# Designing a minibinder against a VOC family protein

The target is a VOC family protein from Actinomycetes.

Target sequence: MVSITGWHHITYPVGDIDAASAWYTRVLGGEVVMKTGFSDIDKRAGRNRQIWVKAGDSIINLAEGPVIARPEDLHFYHYAMHSPVDQLDEWIAHLEANDVEVLGPYGHGGVGLLSLYFDDPFGYRLEIIFDFGEYEVAKEEAIKRGGALGNPSAQYDWE

Starting binder: GLEEKKEIVLKIFKEFIDFLLEKGKITKEEADEYYEKIKKFVESSKEEELDNIIEQVDAHAKYIKDFPPEEKKKQYEKRAKNEVAFYTDPGLQ

Predicted complex (target, then binder):
């Protein structure tokens, strides 16, 4: 029997790996847990530098290299992370205090999930998702904060 | 009916966009682009989708009706930003 126990990491190519590492550490509260590509042997082998920033149980691998995706692709193909529901307002305040424009909270198709969306300095989209359990609870919490629910309706169109 | 609701929603979004433009949160070019995207969305919308937008805007307005004037303005800005982005940002569609 085979199994997967969770995501280990996602890789984001970044133009300035030291600046990216600092941003992810500061804004996500992440911790640098591994670096590769920094030795003289690596440099001679032409290996790109990589830094792992751990946020919760997940790792974002910052890989030194050009950002080559189109901006719309960077928003659609994004990384989402869990946070406890009682931290929703604290996340909004924290992102604003770090000059990160935050969008949301937005609901998801009739379920009790709300999300905040924001971009890293390279345009990669990040999402923090909060599980309120029930749609009506999530709806009330989103409306209080100027958020929106019930879109896109196309996900639930049987016709 | 449906055409009346389309007019209501378009007016709501025009007011949101104009507010963001006046506050310097978006450029004139962005405002023109956003209005065109929202017109296309509204033109193709079902009545149910327009009802959902109106209901949520009304519920938020009711929730903040007794807030101090400056706080109501901050809440309106949040609503305008979030609602406009929801229909114009590719990653949210």
């Amino acid at each position: 029997m085979v199994s997967i126990t969770g995501w280990h990491h996602i890789t984001y190519p970044v133009g300035d790996i030291d600046a990216a590492s600092a941003w992810y550490t500061r804004v996500l509260g992440g911790e640098v847990v591994m670096k590769t590509g920094f030795s003289d042997i690596d440099k001679r082998a032409g290996r790109n530098r990589q830094i792992w920033v751990k946020a919760g149980d997940s790792i974002i691998n910052l890989a030194e290299g050009p950002v080559i995706a189109r901006p719309e692709d960077l928003h659609f193909y994004h990384y989402a992370m869990h946070s406890p529901v009682d931290q929703l307002d604290e996340w909004i305040a924290h992102l604003e205090a770090n000059d990160v424009e935050v969008l949301g909270p937005y609901g998801h198709g009739g379920v009790g999930l709300l999300s905040l969306y924001f971009d890293d300095p390279f345009g990669y989209r990040l999402e923090i998702i909060f599980d309120f359990g029930e749609y009506e609870v999530a709806k009330e919490e989103a409306i209080k904060r100027g958020g929106a629910l019930g879109n896109p309706s196309a996900q639930y169109d049987w016709e | 009916g449906l055409e009346e609701k389309k007019e209501i929603v378009l007016k709501i979004f025009k007011e949101f966009i104009d507010f963001l433009l006046e506050k310097g949160k978006i450029t004139k070019e962005e405002a023109d682009e956003y209005y065109e995207k929202i017109k296309k969305f509204v033109e193709s919308s079902k009545e149910e989708e327009l009802d959902n937008i109106i209901e949520q805007v009304d519920a938020h307005a009711k929730y903040i009706k007794d807030f101090p004037p400056e706080e109501k303005k901050k809440q309106y800005e949040k609503r305008a930003k979030n609602e406009v982005a929801f229909y114009t940002d590719p990653g949210l569609q």

Every structure and binding outcome here is computed rather than measured.

## Helices 3 and 4

Problem 1. How would you characterise the predicted binding outcome of Y87T, in binder helix 4?

Solution. Greatly impaired binding is predicted, so the starting design remains the reference, the best so far on which each round builds. Binder Tyr87 has no stable contact with the target, yet with threonine the binder cannot be placed reliably. The contacts do not explain this; the large ring may support the binder's own fold.

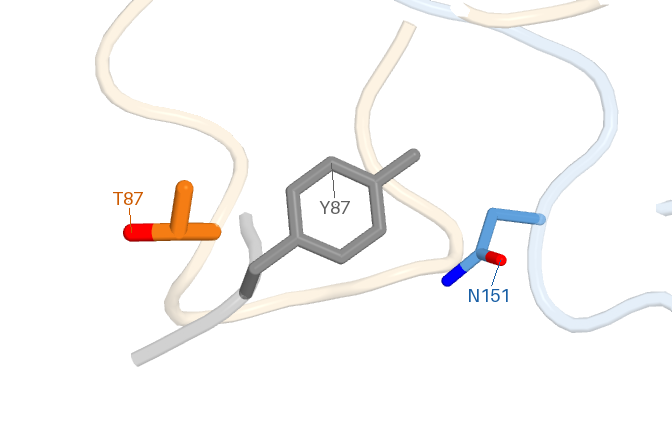
Y87T overlaid on the reference pose near target Asn151, with the old side chain gray, the new one orange and target residues blue. Only one of the repeated predictions is pictured each time, with dashes for its possible hydrogen bonds; a bond that most other predictions lack is treated as absent in the text.

Problem 2. Would I regret ordering L2K in helix 1 with A59E and Y63E in helix 3?

Solution. Not really; predicted binding is about the same, and the reference stays. Binder position 2 engages nothing on the target in either form. The new glutamates rest against target Ile143 and Lys144, as Ala59 and Tyr63 do, and binder Arg79 gains a hydrogen bond to the Ile143 backbone. Glutamate's methylene groups may stand in for the nonpolar surface removed.

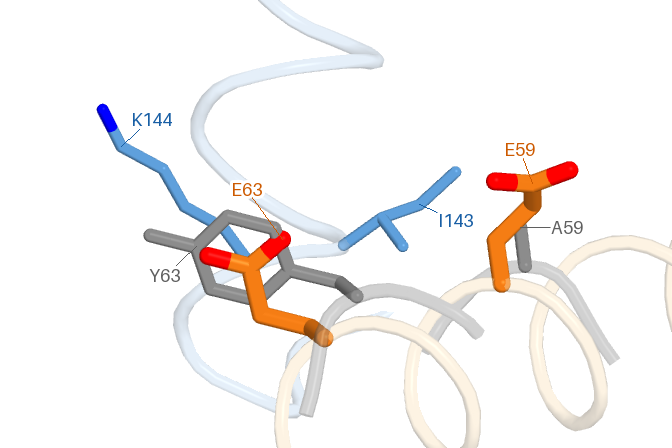
A59E and Y63E with target Ile143 and Lys144.

Problem 3. Does Y87K, in helix 4, hurt or help predicted binding?

Solution. It hurts badly in the prediction and is dropped. Again, a tyrosine with no lasting target contact is replaced and the binder's placement becomes uncertain. Neither a short polar side chain nor a long charged one substitutes, which suggests that the aromatic ring matters.

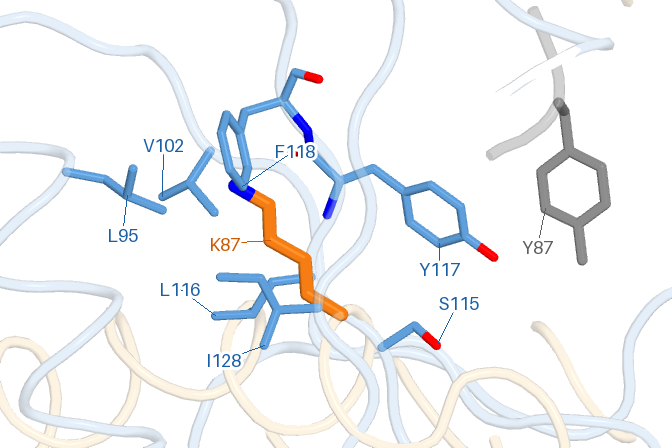
Y87K overlaid on the reference pose, with target residues including Val102, Tyr117 and Phe118.

Problem 4. What is the predicted outcome of Y35W in helix 2 with A59L in helix 3?

Solution. Binding is predicted to improve, and both mutations enter the reference. Binder position 35 has no steady target partner before or after. Leu59 keeps alanine's contact with target Ile143, and binder Phe86 now reaches target Leu149. Leucine plausibly covers the hydrophobic isoleucine more fully, but its effect cannot be separated from that of Trp35.

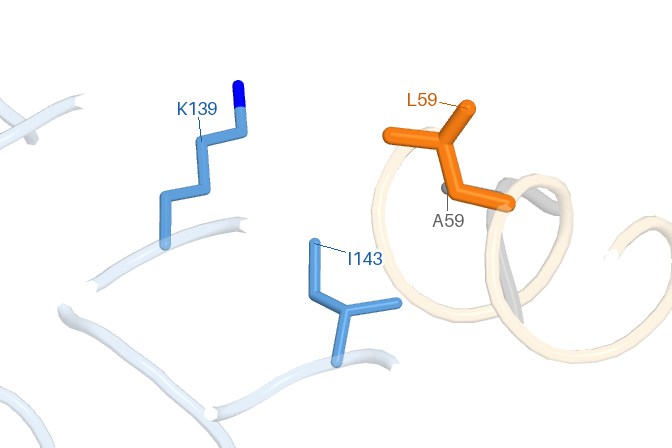
A59L with target Lys139 and Ile143.

Problem 5. Are K81I and F86V, both in helix 4, a pair I'd regret ordering?

Solution. Probably; predicted binding gets worse, so neither is kept. Binder Lys81 hydrogen-bonds to the backbone of target Val102 and lies against Leu103; isoleucine loses the bond and only grazes Leu103. Binder Phe86 spans target Tyr106, Ala148, Leu149 and Gly150, whereas the smaller valine reaches only Tyr106. Binder Asn82 gains contact with target Gly147, but binder Asn52 loses its bond to the Leu149 backbone. Either shortened side chain could be responsible.

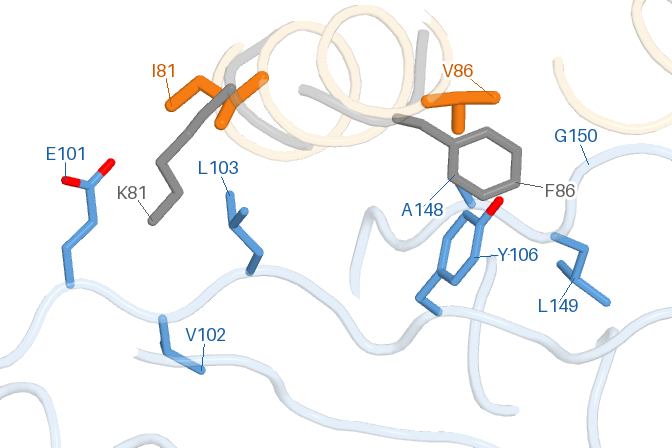
K81I and F86V with target residues including Val102, Leu103, Tyr106 and Leu149.

## Around the target's Lys139 to Gly146 stretch

Problem 6. Is Q75F, in helix 4, expected to hurt or help binding?

Solution. It is predicted to help and joins the reference. Binder Gln75 only brushes target Lys144 and Arg145, while phenylalanine settles against Lys144 and Gly146. Glycine leaves its backbone accessible, which may suit a flat ring. A hydrogen bond to the backbone of target Gly147 also passes from binder Arg79 to binder His60.

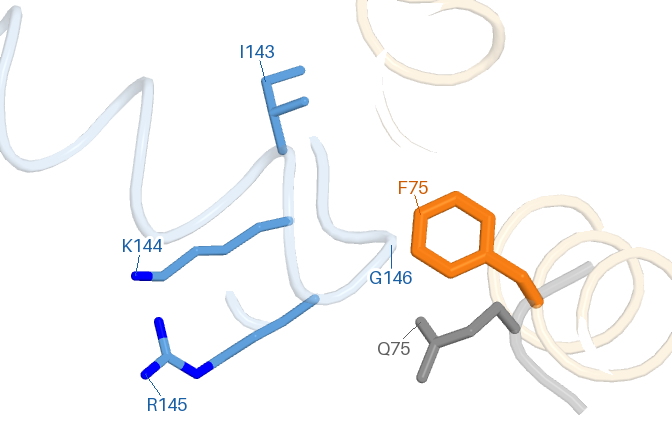
Q75F with target Ile143, Lys144, Arg145 and Gly146.

Problem 7. How does predicted binding respond to E55P and L59H in helix 3 with R79H in helix 4?

Solution. Predicted binding is severely impaired, and the reference stands. Binder Glu55 forms a salt bridge with target Lys139 that proline cannot. His59 still meets target Ile143 and adds a hydrogen bond to Glu140, while His79 keeps arginine's contact with target Gly146. Binder Glu83 gains contact with target Ala148, but binder Asn52 loses its bonds to the target backbone at Leu149 and Gly150, and binder Gln56 leaves Ile143. Proline may distort helix 3, although no mutation is isolated here.

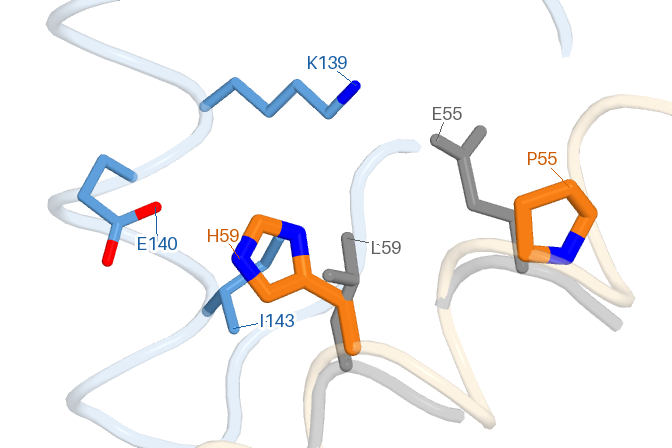
E55P and L59H with target Lys139, Glu140 and Ile143.

## The binder's C-terminal loop

Problem 8. Would I regret ordering Q93Y, at the binder's C terminus?

Solution. Not really; predicted binding is essentially unchanged, and the reference keeps Gln93. That glutamine skims target His78, His108 and Tyr117, and tyrosine finds no steady partner. Such light contacts appear to contribute little.

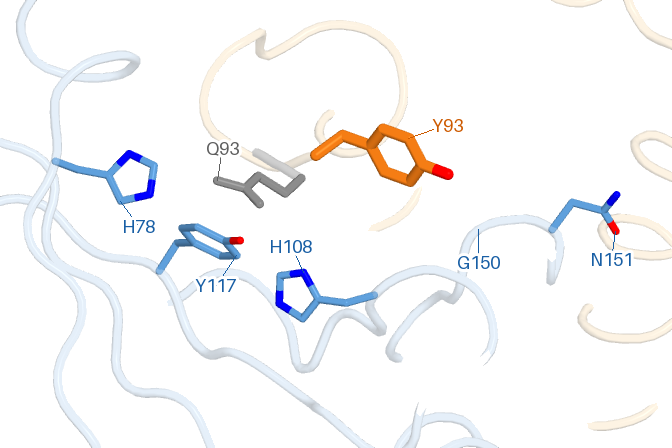
Q93Y with target residues including His78, His108 and Tyr117.

Problem 9. Does Q93T, at the same position, hurt or help predicted binding?

Solution. Neither, so it is not carried forward. In place of glutamine's glancing contacts, Thr93 hydrogen-bonds through its backbone to target Tyr117, and binder Asn52 gains contact with target Asn151. A bond at a mobile chain end may barely repay the cost of holding it still.

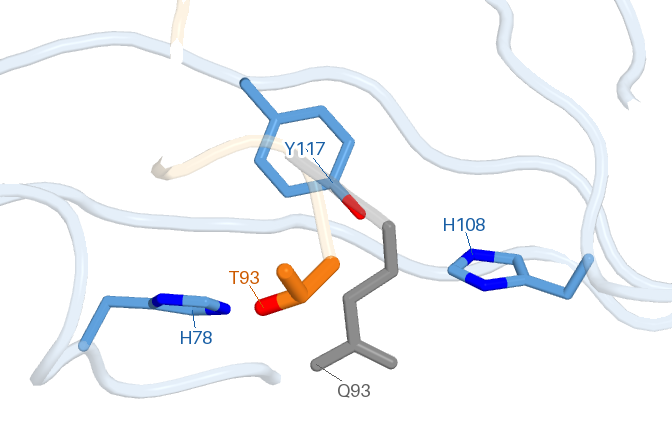
Q93T with target His78, His108 and Tyr117.

## Along the target's Gly147 to Ser153 loop

Problem 10. How would you characterise the combined effect of A61D in helix 3, K65E in the following loop and E83F in helix 4?

Solution. Improved binding is predicted, and all three enter the reference. Binder positions 61 and 65 hold no target contact in either form. Glu83 only grazes target Gly147 and Ala148, whereas Phe83 rests on Ala148, whose methyl group probably suits a ring better than a charge. Binder Glu48 and Asn52 gain contacts with target Asn151. Meanwhile binder Asn52 loses its bond to target Gly150, and binder Phe75 and Arg79 ease away from target Lys144 and Gly146, respectively. Phe83 cannot take sole credit, since the new charges could act indirectly.

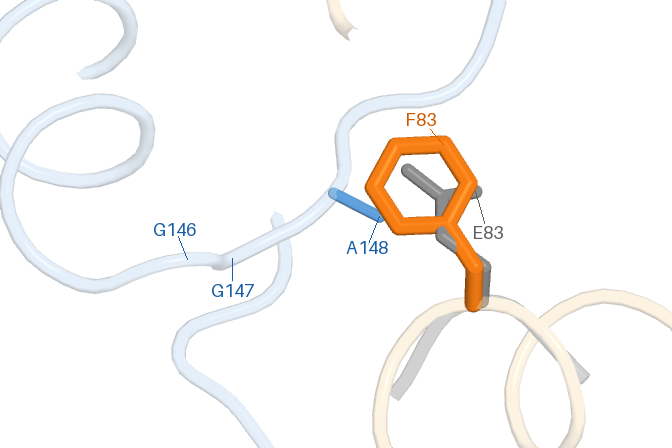
E83F with target Gly146, Gly147 and Ala148.

Problem 11. Is E48D, in helix 3, something I'd regret ordering?

Solution. Not really; computed binding holds level, and Glu48 stays. The glutamate lies against target Asn151, bonds to it through its own backbone and also hydrogen-bonds to target Ser153. The shorter aspartate makes only a hydrogen bond to Asn151, which seems sufficient at this polar site.

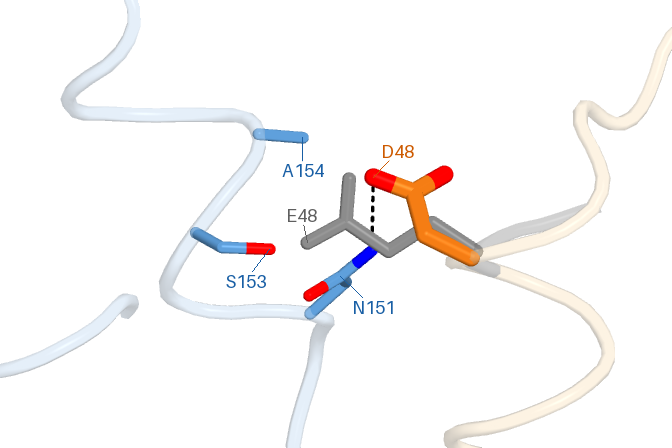
E48D with target Asn151, Ser153 and Ala154.

Problem 12. Do Q56E and Y63D, together in helix 3, hurt or help?

Solution. They hurt predicted binding and are dropped. Glu56 retains glutamine's contacts with target Ile143 and Leu149, including the bond to the Leu149 backbone. Tyr63 leans on target Lys144, which Asp63 scarcely reaches. Binder Lys81 gains a salt bridge with target Glu101, but binder Glu48 loses its hold on target Asn151, and binder Asn52 its bond to Leu149. Since glutamate at 63 is tolerated in round 2, aspartate may be too short, or a charge at 56 may be costly among hydrophobic neighbours.

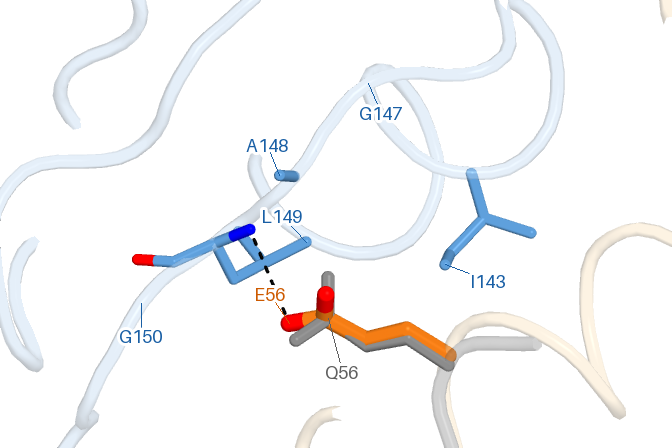
Q56E with target residues including Ile143 and Leu149.

## Helix 4 and the binder's loops

Problem 13. What binding outcome is predicted for the loop mutations K46R and D89E?

Solution. Little change is predicted, and the reference stays. Binder Lys46 has a salt bridge with target Asp157 that arginine does not keep. Glu89 preserves aspartate's salt bridge with target Arg125. The first pairing appears dispensable, and the second seems to accept either acid.

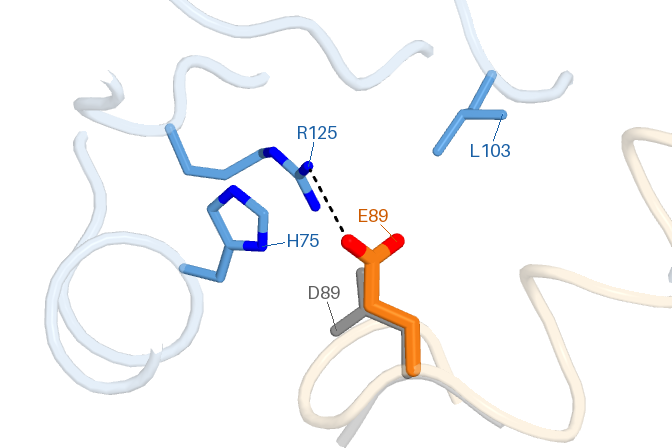
D89E with target His75, Leu103 and Arg125.

Problem 14. Would I regret ordering L59Y in helix 3 with N82S in helix 4?

Solution. Probably; predicted binding gets much worse, and both are discarded. Binder Asn82 nestles against target Gly104 and Tyr106, hydrogen-bonds to the backbones of Gly104 and Gly146, and bonds to Tyr106 through its own backbone. Serine keeps the Tyr106 and Gly146 links but loses Gly104, so it may be too short to bridge the two loops fully. Tyr59, like leucine, touches target Ile143, but binder Gln56 loses that contact and binder Glu55 loses its salt bridge with target Lys139. Crowding by the larger ring could therefore also contribute.

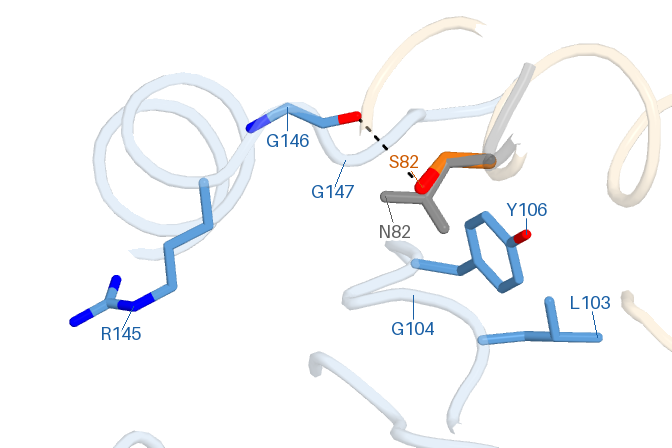
N82S with target residues including Gly104, Tyr106 and Gly146.

Problem 15. Does K81R, in helix 4, hurt or help modelled binding?

Solution. Neither, and the reference keeps Lys81. Arginine stays against target Leu103 and trades the bond to the Val102 backbone for a salt bridge with target Glu101. Both side chains offer a long nonpolar stem with a positive tip, which may explain the even exchange.

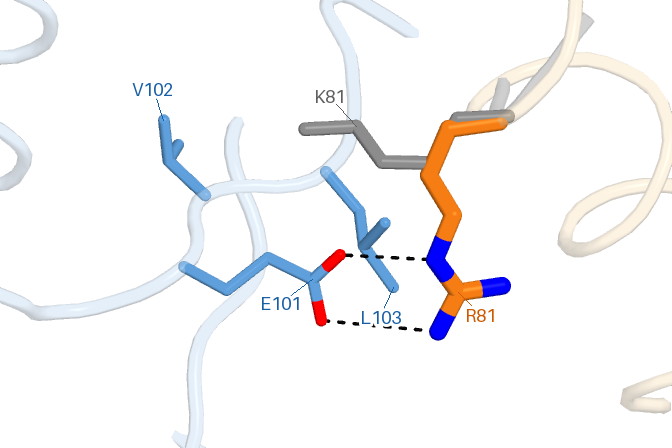
K81R with target Glu101, Val102 and Leu103.

Problem 16. How would you characterise the outcome of R79M with Y87F, both in helix 4?

Solution. Predicted binding is about unchanged, so neither is adopted. Met79, like Arg79, only skims target Gly146. Binder Tyr87 brushes target Leu149 in this reference, and Phe87 brushes both Ala148 and Leu149. Elsewhere, contacts with target Asn151 are lost while others form with Gly150, Lys144 and Leu103. Taken with rounds 1 and 3, this suggests that position 87 needs its ring but can spare the hydroxyl.

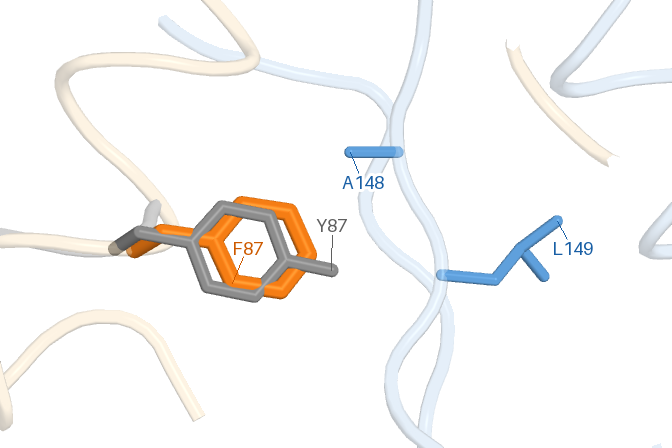
Y87F with target Ala148 and Leu149.

Problem 17. Are K81E, N82Q and A85S, all in helix 4, a set I'd regret ordering?

Solution. Probably; binding is predicted to weaken, and the reference stands. Glu81 gives up lysine's contacts with target Val102 and Leu103 and merely grazes Tyr106. Gln82 keeps target Gly104 and Tyr106 but loses the bond to Gly146. Polar Ser85 hardly meets Leu103, where alanine sits snugly. Binder Leu92 picks up Leu103, while binder Glu48 loses target Asn151. Any of the three mutations could account for the decline.

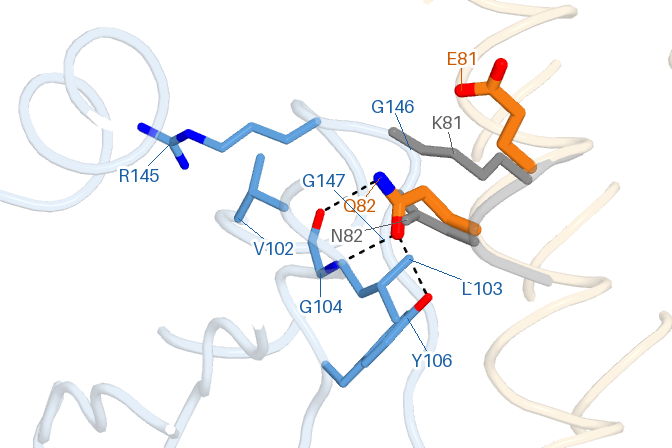
K81E and N82Q with target residues including Val102, Gly104, Tyr106 and Gly146.

## The whole interface

The best design is the reference from round 10, carrying Y35W, A59L, A61D, K65E, Q75F and E83F. It is predicted to bind far better than the start, and its interface is modelled with confidence.

Final binder: GLEEKKEIVLKIFKEFIDFLLEKGKITKEEADEYWEKIKKFVESSKEEELDNIIEQVDLHDKYIEDFPPEEKKKFYEKRAKNFVAFYTDPGLQ

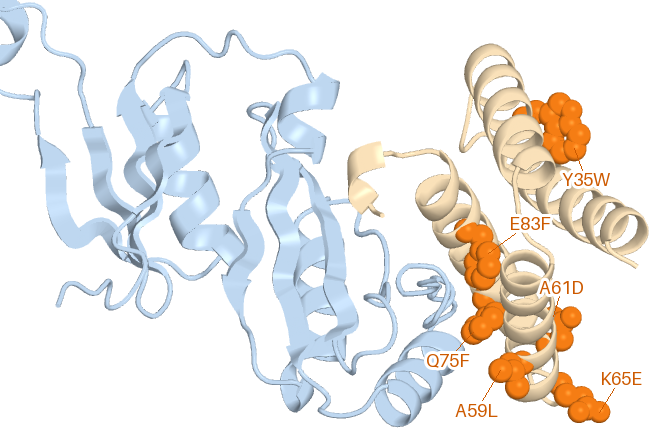
The final complex, with the target pale blue, the binder pale orange and side chains that differ from the start as orange spheres.

The predictions favor a binder whose helices 3 and 4 combine nonpolar cover with hydrogen bonds to the target's loop backbones. Every improving round includes a larger hydrophobic side chain facing the target between Ile143 and Ala148: binder Leu59, Phe75 or Phe83. Only Phe75 is tested alone.

On binder helix 3, they favor acidic Glu55 opposite target Lys139, neutral Gln56 beside target Leu149, Leu59 and His60 over target Ile143, and a side chain at 63 long enough to reach target Lys144. On helix 4, they favor lysine or arginine at 81, asparagine at 82 to bridge target Gly104 and Gly146, alanine at 85 against target Leu103, and aromatic rings at 86 and 87. In the binder's tail, an acid at 89 pairs with target Arg125 and Leu92 covers target Tyr106 and Tyr117, while position 93 is permissive.

The predictions argue most directly against removing the ring at binder position 87, however little it touches the target. They also disfavor combinations that put proline at 55, place acids at both 56 and 63, shrink Phe86, remove the positive charge at 81 or change the length of Asn82, though those rounds leave each mutation's share uncertain.